# Editing a nanobody against a poly-beta-hydroxybutyrate polymerase N-terminal domain-containing protein

Bacterial target: MEETGRTDVHSREAWTNWYLAWTSWQIASEGMPEYEVFKRARSPYETLSAREDRPETNGQHSWADLARADTEFQRAWRDWQRASGGMPEFSSYLLALDQWERVAPREPVETGSASD

Starting nanobody (both chains numbered sequentially): QVQLVESGGGSVQAGGSLRLSCAASGTTFRTFVFGWFRQAPGKEREGVAALNKFTGFRYYADSVKGRFTVSLDNAKNTVYLQMNSLKPEDTALYYCAAAVSLRGDKLDPSSYNYWGQGTQVTVSA

Predicted starting complex, target first:
Amino acid sequence: MEETGRTDVHSREAWTNWYLAWTSWQIASEGMPEYEVFKRARSPYETLSAREDRPETNGQHSWADLARADTEFQRAWRDWQRASGGMPEFSSYLLALDQWERVAPREPVETGSASD
Amino acid sequence: QVQLVESGGGSVQAGGSLRLSCAASGTTFRTFVFGWFRQAPGKEREGVAALNKFTGFRYYADSVKGRFTVSLDNAKNTVYLQMNSLKPEDTALYYCAAAVSLRGDKLDPSSYNYWGQGTQVTVSA
Repeated sequence: MEETGRTDVHSREAWTNWYLAWTSWQIASEGMPEYEVFKRARSPYETLSAREDRPETNGQHSWADLARADTEFQRAWRDWQRASGGMPEFSSYLLALDQWERVAPREPVETGSASD
Repeated sequence: QVQLVESGGGSVQAGGSLRLSCAASGTTFRTFVFGWFRQAPGKEREGVAALNKFTGFRYYADSVKGRFTVSLDNAKNTVYLQMNSLKPEDTALYYCAAAVSLRGDKLDPSSYNYWGQGTQVTVSA
């Protein structure tokens, strides 16, 4: 879609920088116990969440299994971020994210319509 | 910049299932989070589910945990809400939304930049 022309090109550069920083943080995290736990926790969560047969198998896949996977995934994500708090790659990721969010198109979302 | 079009709404009996779709187009590479919201008559719009498309982290309202599943097909830029074990209290207008920021509560409407026009879900007893 080309509706934002030059603005899109500029913000695409900021997006690319963020994506590279996100990737670099992951690469630098290889071998960290907290990142390994995050990767392990994500896979079962994705598998349980992707089941296409939920109406017929709801009792076969207990809510406890999915709830545990979700809890473990949430905890692992927080632990990895906390453990990354000295890594230059994590600092760069946060900076790149902030820079993207500063230049992301200011699409005014009507401030009153969703507030009820 | 981002257009969202919901589909898949309809009427079902309690205990039934529906699958909502939200087709995203435009500058979708800029979105971080997709969300589903609903508004029942006489109630405030509330977050139902959300998905961070890069971490895969999913967020659910307590009232739908275990019954609803949010997912994304990146190739089609389409977000789905699989709704199982539907109850009459799930009756609402359902909205798809997208956010360009990771800041804020993912089930809070104020965190989202783009909205669809909604699709009606009606669950009869």

All structures and binding changes here are computed predictions, not experimental observations.

## V100R/L102F

In the binder's CDR3, V100 touches target A104 and L102 touches target L97. Relative to the starting design, V100R/L102F is predicted to make a better binder.

R100 adds contact with the ring of target W100, while F102 stays against L97. Their backbone hydrogen bonds to target W100 and E101 survive, though binder R103 loses its salt bridge to E101. The larger side chains probably cover more of this helix. This variant becomes the baseline.

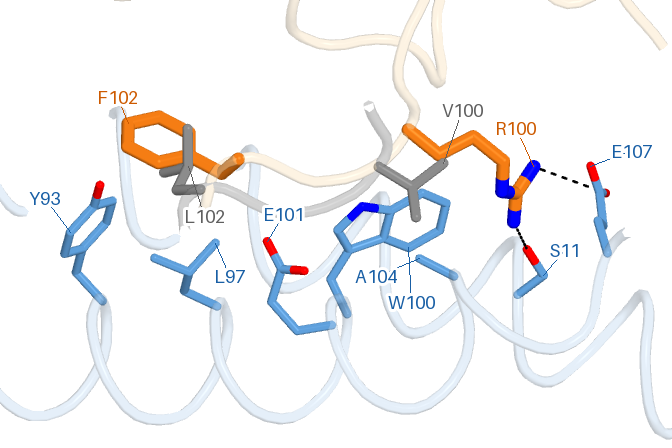
V100R/L102F near target L97, W100 and A104, with old side chains gray, new ones orange and target residues blue. Throughout, dashed lines are the polar contacts of just the one model drawn; the discussion ignores those that don't recur across predictions.

## R30I/T31I/F102L

In CDR1, R30 forms a salt bridge with target D8 and lies against W15 and the like-charged R12. Binder T31 has no steady contact, and F102 touches target L97. The model suggests that R30I/T31I/F102L leaves affinity far lower than before.

No reliable binding geometry emerges. The starting design tolerates L102, so suspicion falls more on the CDR1 edits. The baseline stays.

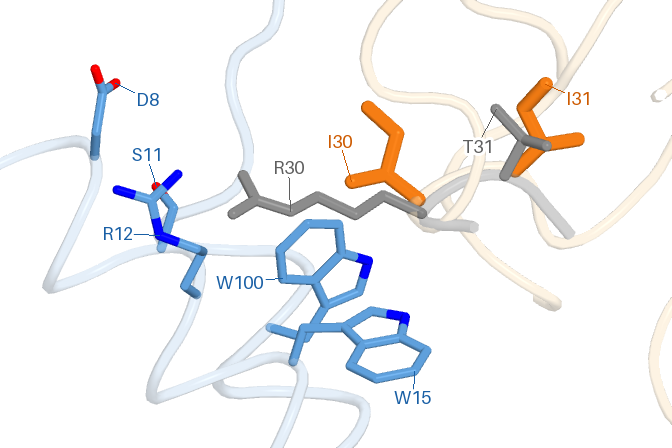
R30I and T31I near target D8, R12 and W15.

## F54P/P109R/S110D

CDR2's F54 sits among target W15, W18 and Y19, with its backbone hydrogen-bonded to R42. Binder P109 and S110 make no lasting contact. Under this variant, the predicted interaction is strongly disfavoured.

The model cannot place the binder with confidence. Proline plausibly underfills the aromatic cluster and constrains the loop, although the other edits could disturb CDR3. None is kept.

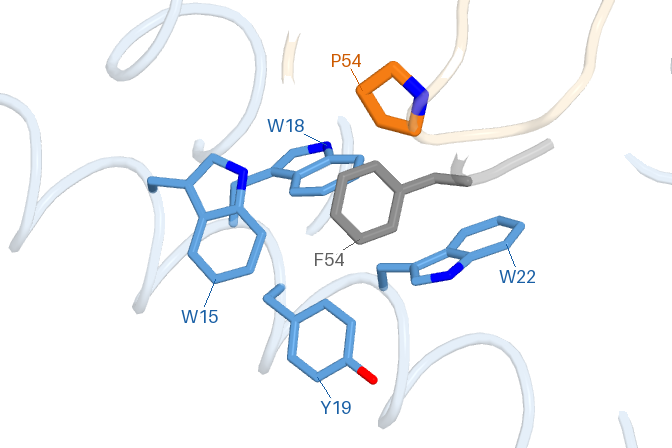
F54P beside target W15, W18, Y19 and W22.

## R30I/R100K/S110R

Binder R30 pairs with target D8, R100 rests on target W100 and A104, and S110 has no regular partner. R100K and its companions R30I and S110R get a clear predicted call: far worse.

Again there is no dependable pose, and the baseline stands. R30I recurs, hinting that a short, branched side chain cannot replace arginine here, but it is not tested alone.

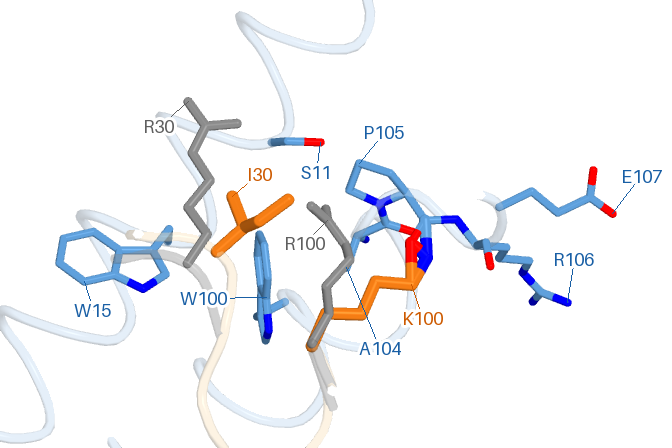
R100K and R30I near target S11, W15, W100 and A104.

## R30L/N113D

Binder R30 contacts target D8, R12 and W15, while CDR3's N113 only grazes target P108 and V109. In the R30L/N113D variant, the binder's predicted hold is much weaker.

The placement is uncertain. Like isoleucine, leucine gives up both charge and reach, and either might matter. Both edits are dropped.

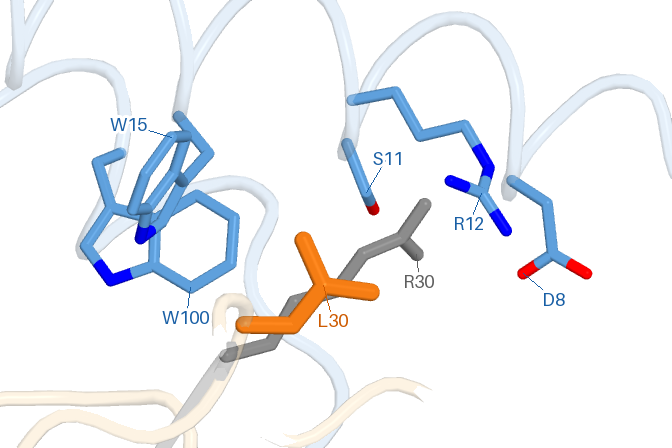
R30L near target D8, R12 and W15.

## F29D/R30M/R58L/S101A

Binder F29 touches target W15, and R30 bridges to D8 beside R12. Binder R58 lies against target Y45 and S49, and S101 hydrogen-bonds to target E101. For the complex, this variant is predicted to be affinity-enhancing.

The pose shifts. D29 forms a salt bridge with target R12, while M30 keeps the R12 and W15 contacts without the charge. L58 retains target Y45, A101 makes only slight contact, and binder R100 gains a hydrogen bond to the backbone of target A104.

So position 30 can do without its salt bridge, at least in this combination. A likely benefit is that target R12 now faces an opposite charge instead of a like one. All four edits carry forward.

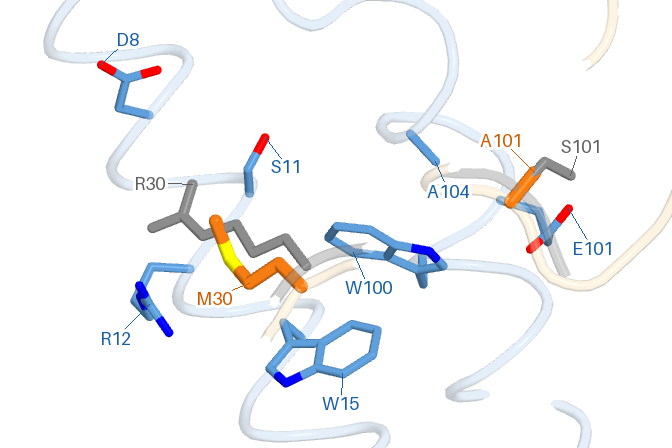
R30M and S101A near target R12, W15, W100 and E101.

## F54Y/F57L/L58Q

Within CDR2, F54 contacts target W15, W18, Y19 and W22, F57 contacts F73, Q74 and W77, and L58 contacts Y45. Relative to the baseline, these edits make a better predicted binder.

Y54 keeps its aromatic neighbours and adds a hydrogen bond to target W15. L57 covers the same patch as phenylalanine. Q58 hydrogen-bonds to target Y45 and S49, and through its backbone to Q74. Binder D29 also engages W15, while R100 loses its A104 hydrogen bond. Adding polar partners while preserving nonpolar contact may explain the gain. This is the new baseline.

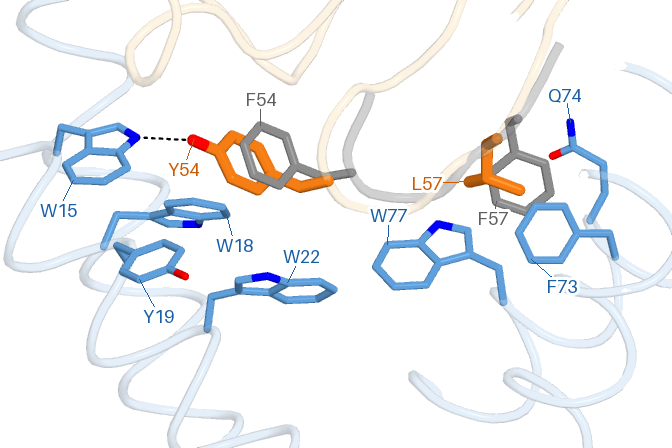
F54Y and F57L beside target W15, W18, F73 and W77.

## M30K/F32Y

Binder M30 touches target S11, R12, W15 and W100, and F32 sits among W15, W18 and W100. The model suggests that M30K/F32Y leaves affinity far lower.

No convincing complex forms. Lysine returns positive charge near target R12, and tyrosine may push a hydroxyl into a tight tryptophan cluster. Either could hurt, and neither is retained.

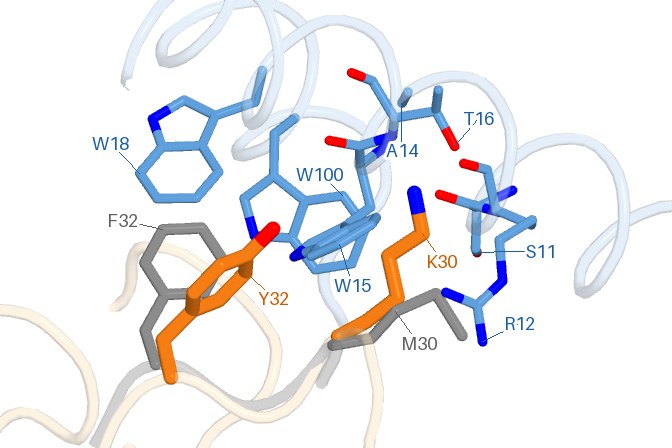
F32Y and M30K, overlaid on the earlier pose, near target R12, W15, W18 and W100.

## M30R/Y54V

Binder M30 lies against target R12 and W15, among others, while Y54 occupies the cluster of W15, W18, Y19 and W22. Under M30R/Y54V, the interaction is expected to be strongly disfavoured.

The model finds no trustworthy pose. Earlier baselines accommodate R30, which makes losing the ring at 54 the likelier problem, though arginine may suit the shifted pose less well. The baseline holds.

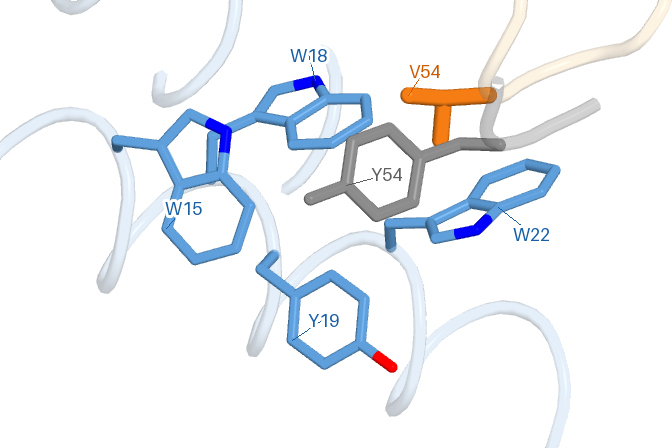
Y54V beside target W15, W18, Y19 and W22.

## T55N/Y112M

CDR2's T55 touches target W77 and hydrogen-bonds through its backbone to R42. CDR3's Y112 just brushes target E107 and P108. The predicted call on T55N/Y112M: better.

N55 keeps the same contacts, M112 has no steady partner, and binder R100 regains its hydrogen bond to the backbone of target A104. The edited residues' own contacts do not explain the gain. Both edits join the baseline.

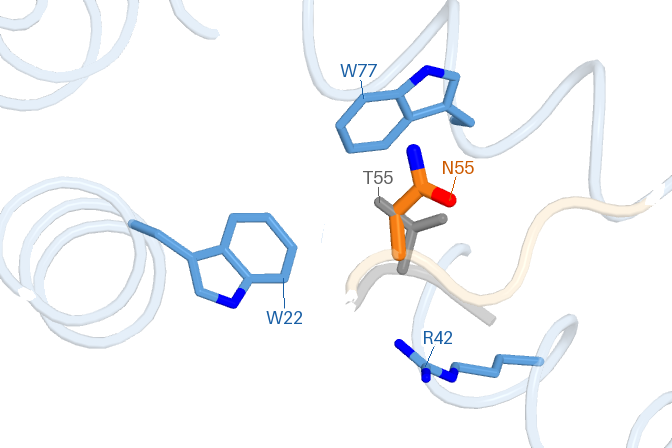
T55N near target W22, R42 and W77.

## F32P/L57I

Binder F32 contacts target W15, W18 and W100, and L57 contacts F73, Q74 and W77. In the F32P/L57I variant, the binder's predicted hold is essentially unchanged.

I57 covers the same patch. P32 keeps only target W15, but binder F102 picks up W15 and W100, perhaps compensating for the missing ring. An aromatic residue at 32 therefore looks dispensable in this setting. With no clear gain, the baseline stays.

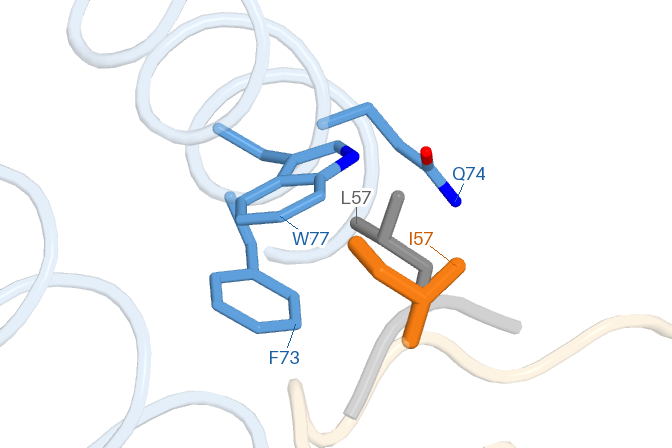
L57I beside target F73, Q74 and W77.

## D29T/R103F/Y114D

Binder D29 pairs with target R12 and touches W15. CDR3's R103 pairs with target D98 and lies along L97 and E101, while Y114 skims E107. For the complex, this variant is predicted to be strongly affinity-reducing.

No reliable arrangement emerges. Removing the charged partners of both R12 and D98 is a plausible cause. The edits are discarded.

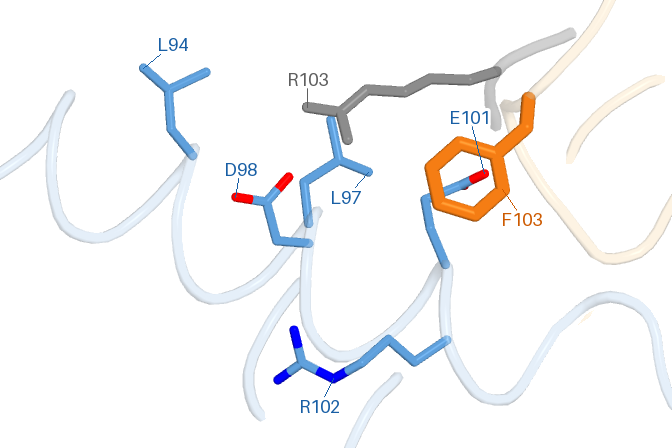
R103F, overlaid on the earlier pose, near target L97, D98 and E101.

## R103Q/N113F

Binder R103 makes its salt bridge to target D98, and N113 lightly touches target A104, P105 and E107. Relative to the baseline, R103Q/N113F makes a much poorer predicted binder.

The pose is again uncertain, even with binder D29 intact. Neutral glutamine probably suits this acidic patch less well than arginine, though the bulky F113 could also interfere. Neither is kept.

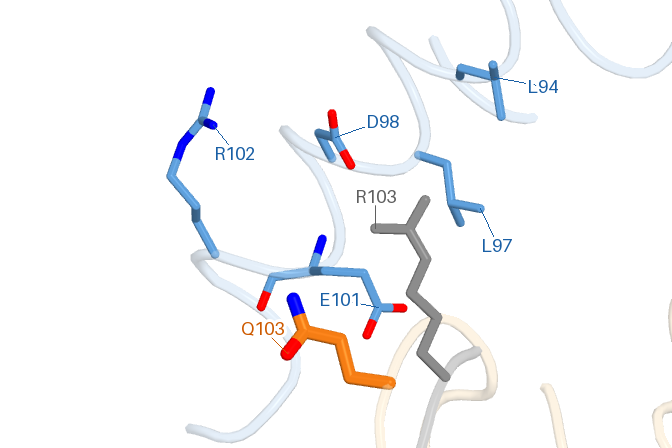
R103Q, overlaid on the earlier pose, near target L97, D98 and E101.

## T27Q/R100Q

CDR1's T27 only grazes target R12. Binder R100 rests on target W100 and A104, with hydrogen bonds to S11 and the backbones of A104 and R106. The model suggests that T27Q/R100Q leaves affinity lower.

The pose shifts and Q27 remains marginal. Q100 keeps its backbone hydrogen bond to target W100 and touches P105, but loses arginine's other contacts, probably because it is shorter and has fewer hydrogen-bond donors. Binder N113 and Y114 gain contacts around target E107 and V109, apparently too little to compensate. The baseline stands.

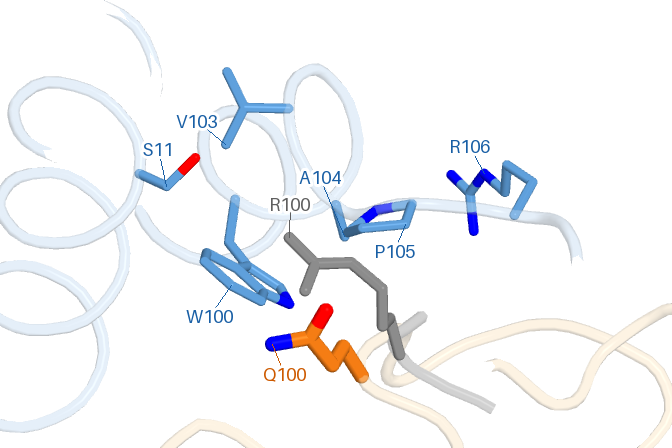
R100Q near target S11, W100, A104, P105 and R106.

## N55L/L57K/Y59N

Binder N55 touches target W77, L57 covers F73, Q74 and W77, and Y59 has no steady contact. Under this variant, the predicted interaction is disfavoured.

L55 adds target W22, K57 forms a salt bridge with D70, and N59 brushes Y45. However, K57 gives up W77, and binder Q58 loses its side-chain hydrogen bond to Y45 and its backbone bond to Q74. The new salt bridge may not repay those losses or the cost of putting charge beside aromatic rings. The edits are dropped.

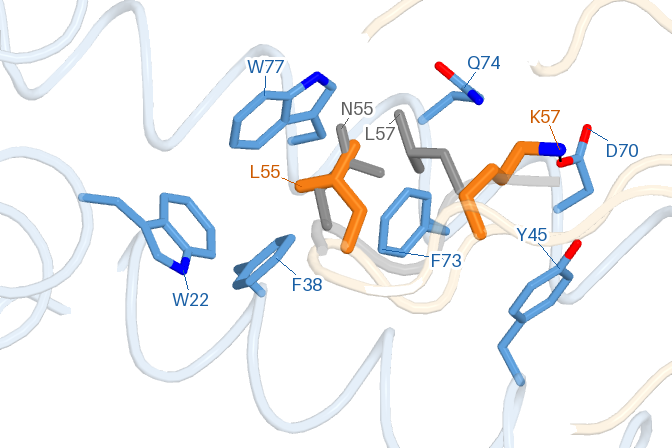
N55L and L57K near target W22, D70, F73 and W77.

## D29Q/F32Y/L57Y

Binder D29 pairs with target R12, F32 sits among W15, W18 and W100, and L57 covers F73, Q74 and W77. The predicted call on D29Q/F32Y/L57Y: far worse.

The model cannot settle on a pose. The lost charge at 29 and the recurring F32Y are both suspects. Since proline is tolerated at 32, any trouble there may come from the extra bulk or hydroxyl. The baseline stays.

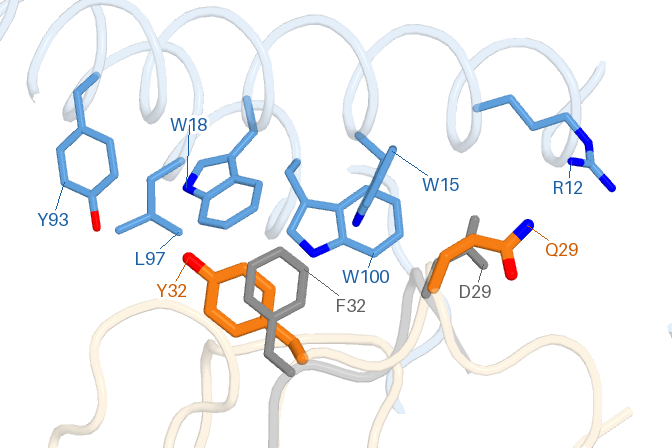
F32Y and D29Q near target R12, W15, W18 and W100.

## D29G/R103K

Binder D29 and R103 form salt bridges with target R12 and D98, respectively. In the D29G/R103K variant, the binder's predicted hold is much weaker.

G29 retains only its backbone hydrogen bond to target W15. K103 stays with target E101 but loses D98 and L97. Both salt bridges disappear even though lysine is positive, suggesting that arginine's shape matters as well as its charge. Neither edit is kept.

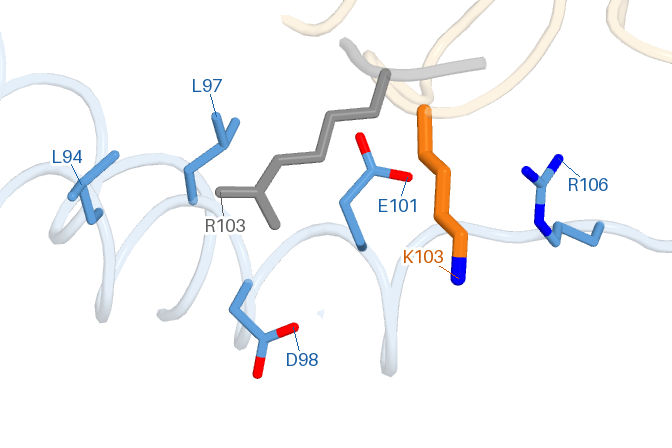
R103K near target L97, D98 and E101.

## The best design and what the target wants

The best design is the baseline reached with T55N/Y112M. It carries F29D/R30M/F54Y/T55N/F57L/R58Q/V100R/S101A/L102F/Y112M, has a confidently modelled interface, and is predicted to bind far better than the start.

Final sequence: QVQLVESGGGSVQAGGSLRLSCAASGTTDMTFVFGWFRQAPGKEREGVAALNKYNGLQYYADSVKGRFTVSLDNAKNTVYLQMNSLKPEDTALYYCAAARAFRGDKLDPSSMNYWGQGTQVTVSA

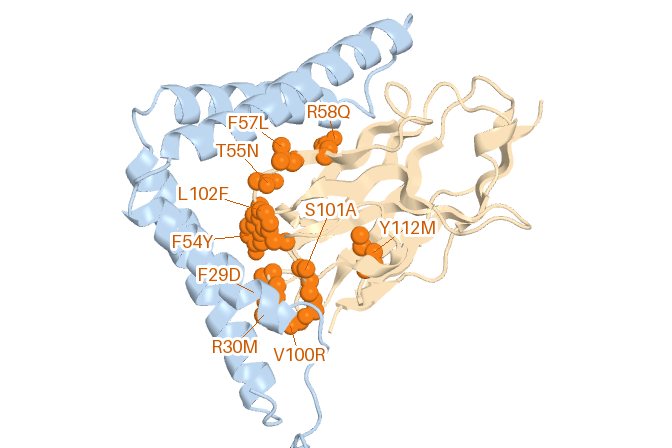
The whole final complex, with the target pale blue, the binder pale orange and side chains that differ from the start as orange spheres.

Every variant combines edits, so preferences at single positions are inferences. In CDR1, the predictions favor aspartate at 29 facing target R12, with flexible, neutral methionine at 30 against R12 and W15. Phenylalanine at 32 suits the target's tryptophans, though proline is tolerated.

In CDR2, they favor an aromatic ring at 54, with tyrosine best so far, among target W15, W18 and Y19. Asparagine at 55 preserves the backbone bond to target R42. A nonpolar residue at 57 covers target F73 and W77, and glutamine at 58 hydrogen-bonds to Y45.

In CDR3, they favor arginine at 100 reaching target S11 and the backbone around A104, phenylalanine at 102 against W18 and L97, and arginine at 103 paired with D98.

The predictions argue against branched side chains at binder position 30, tyrosine at 32, small residues at 54 and lysine at 57. They also disfavor giving up D29, R100 or R103, even for a chemically similar residue.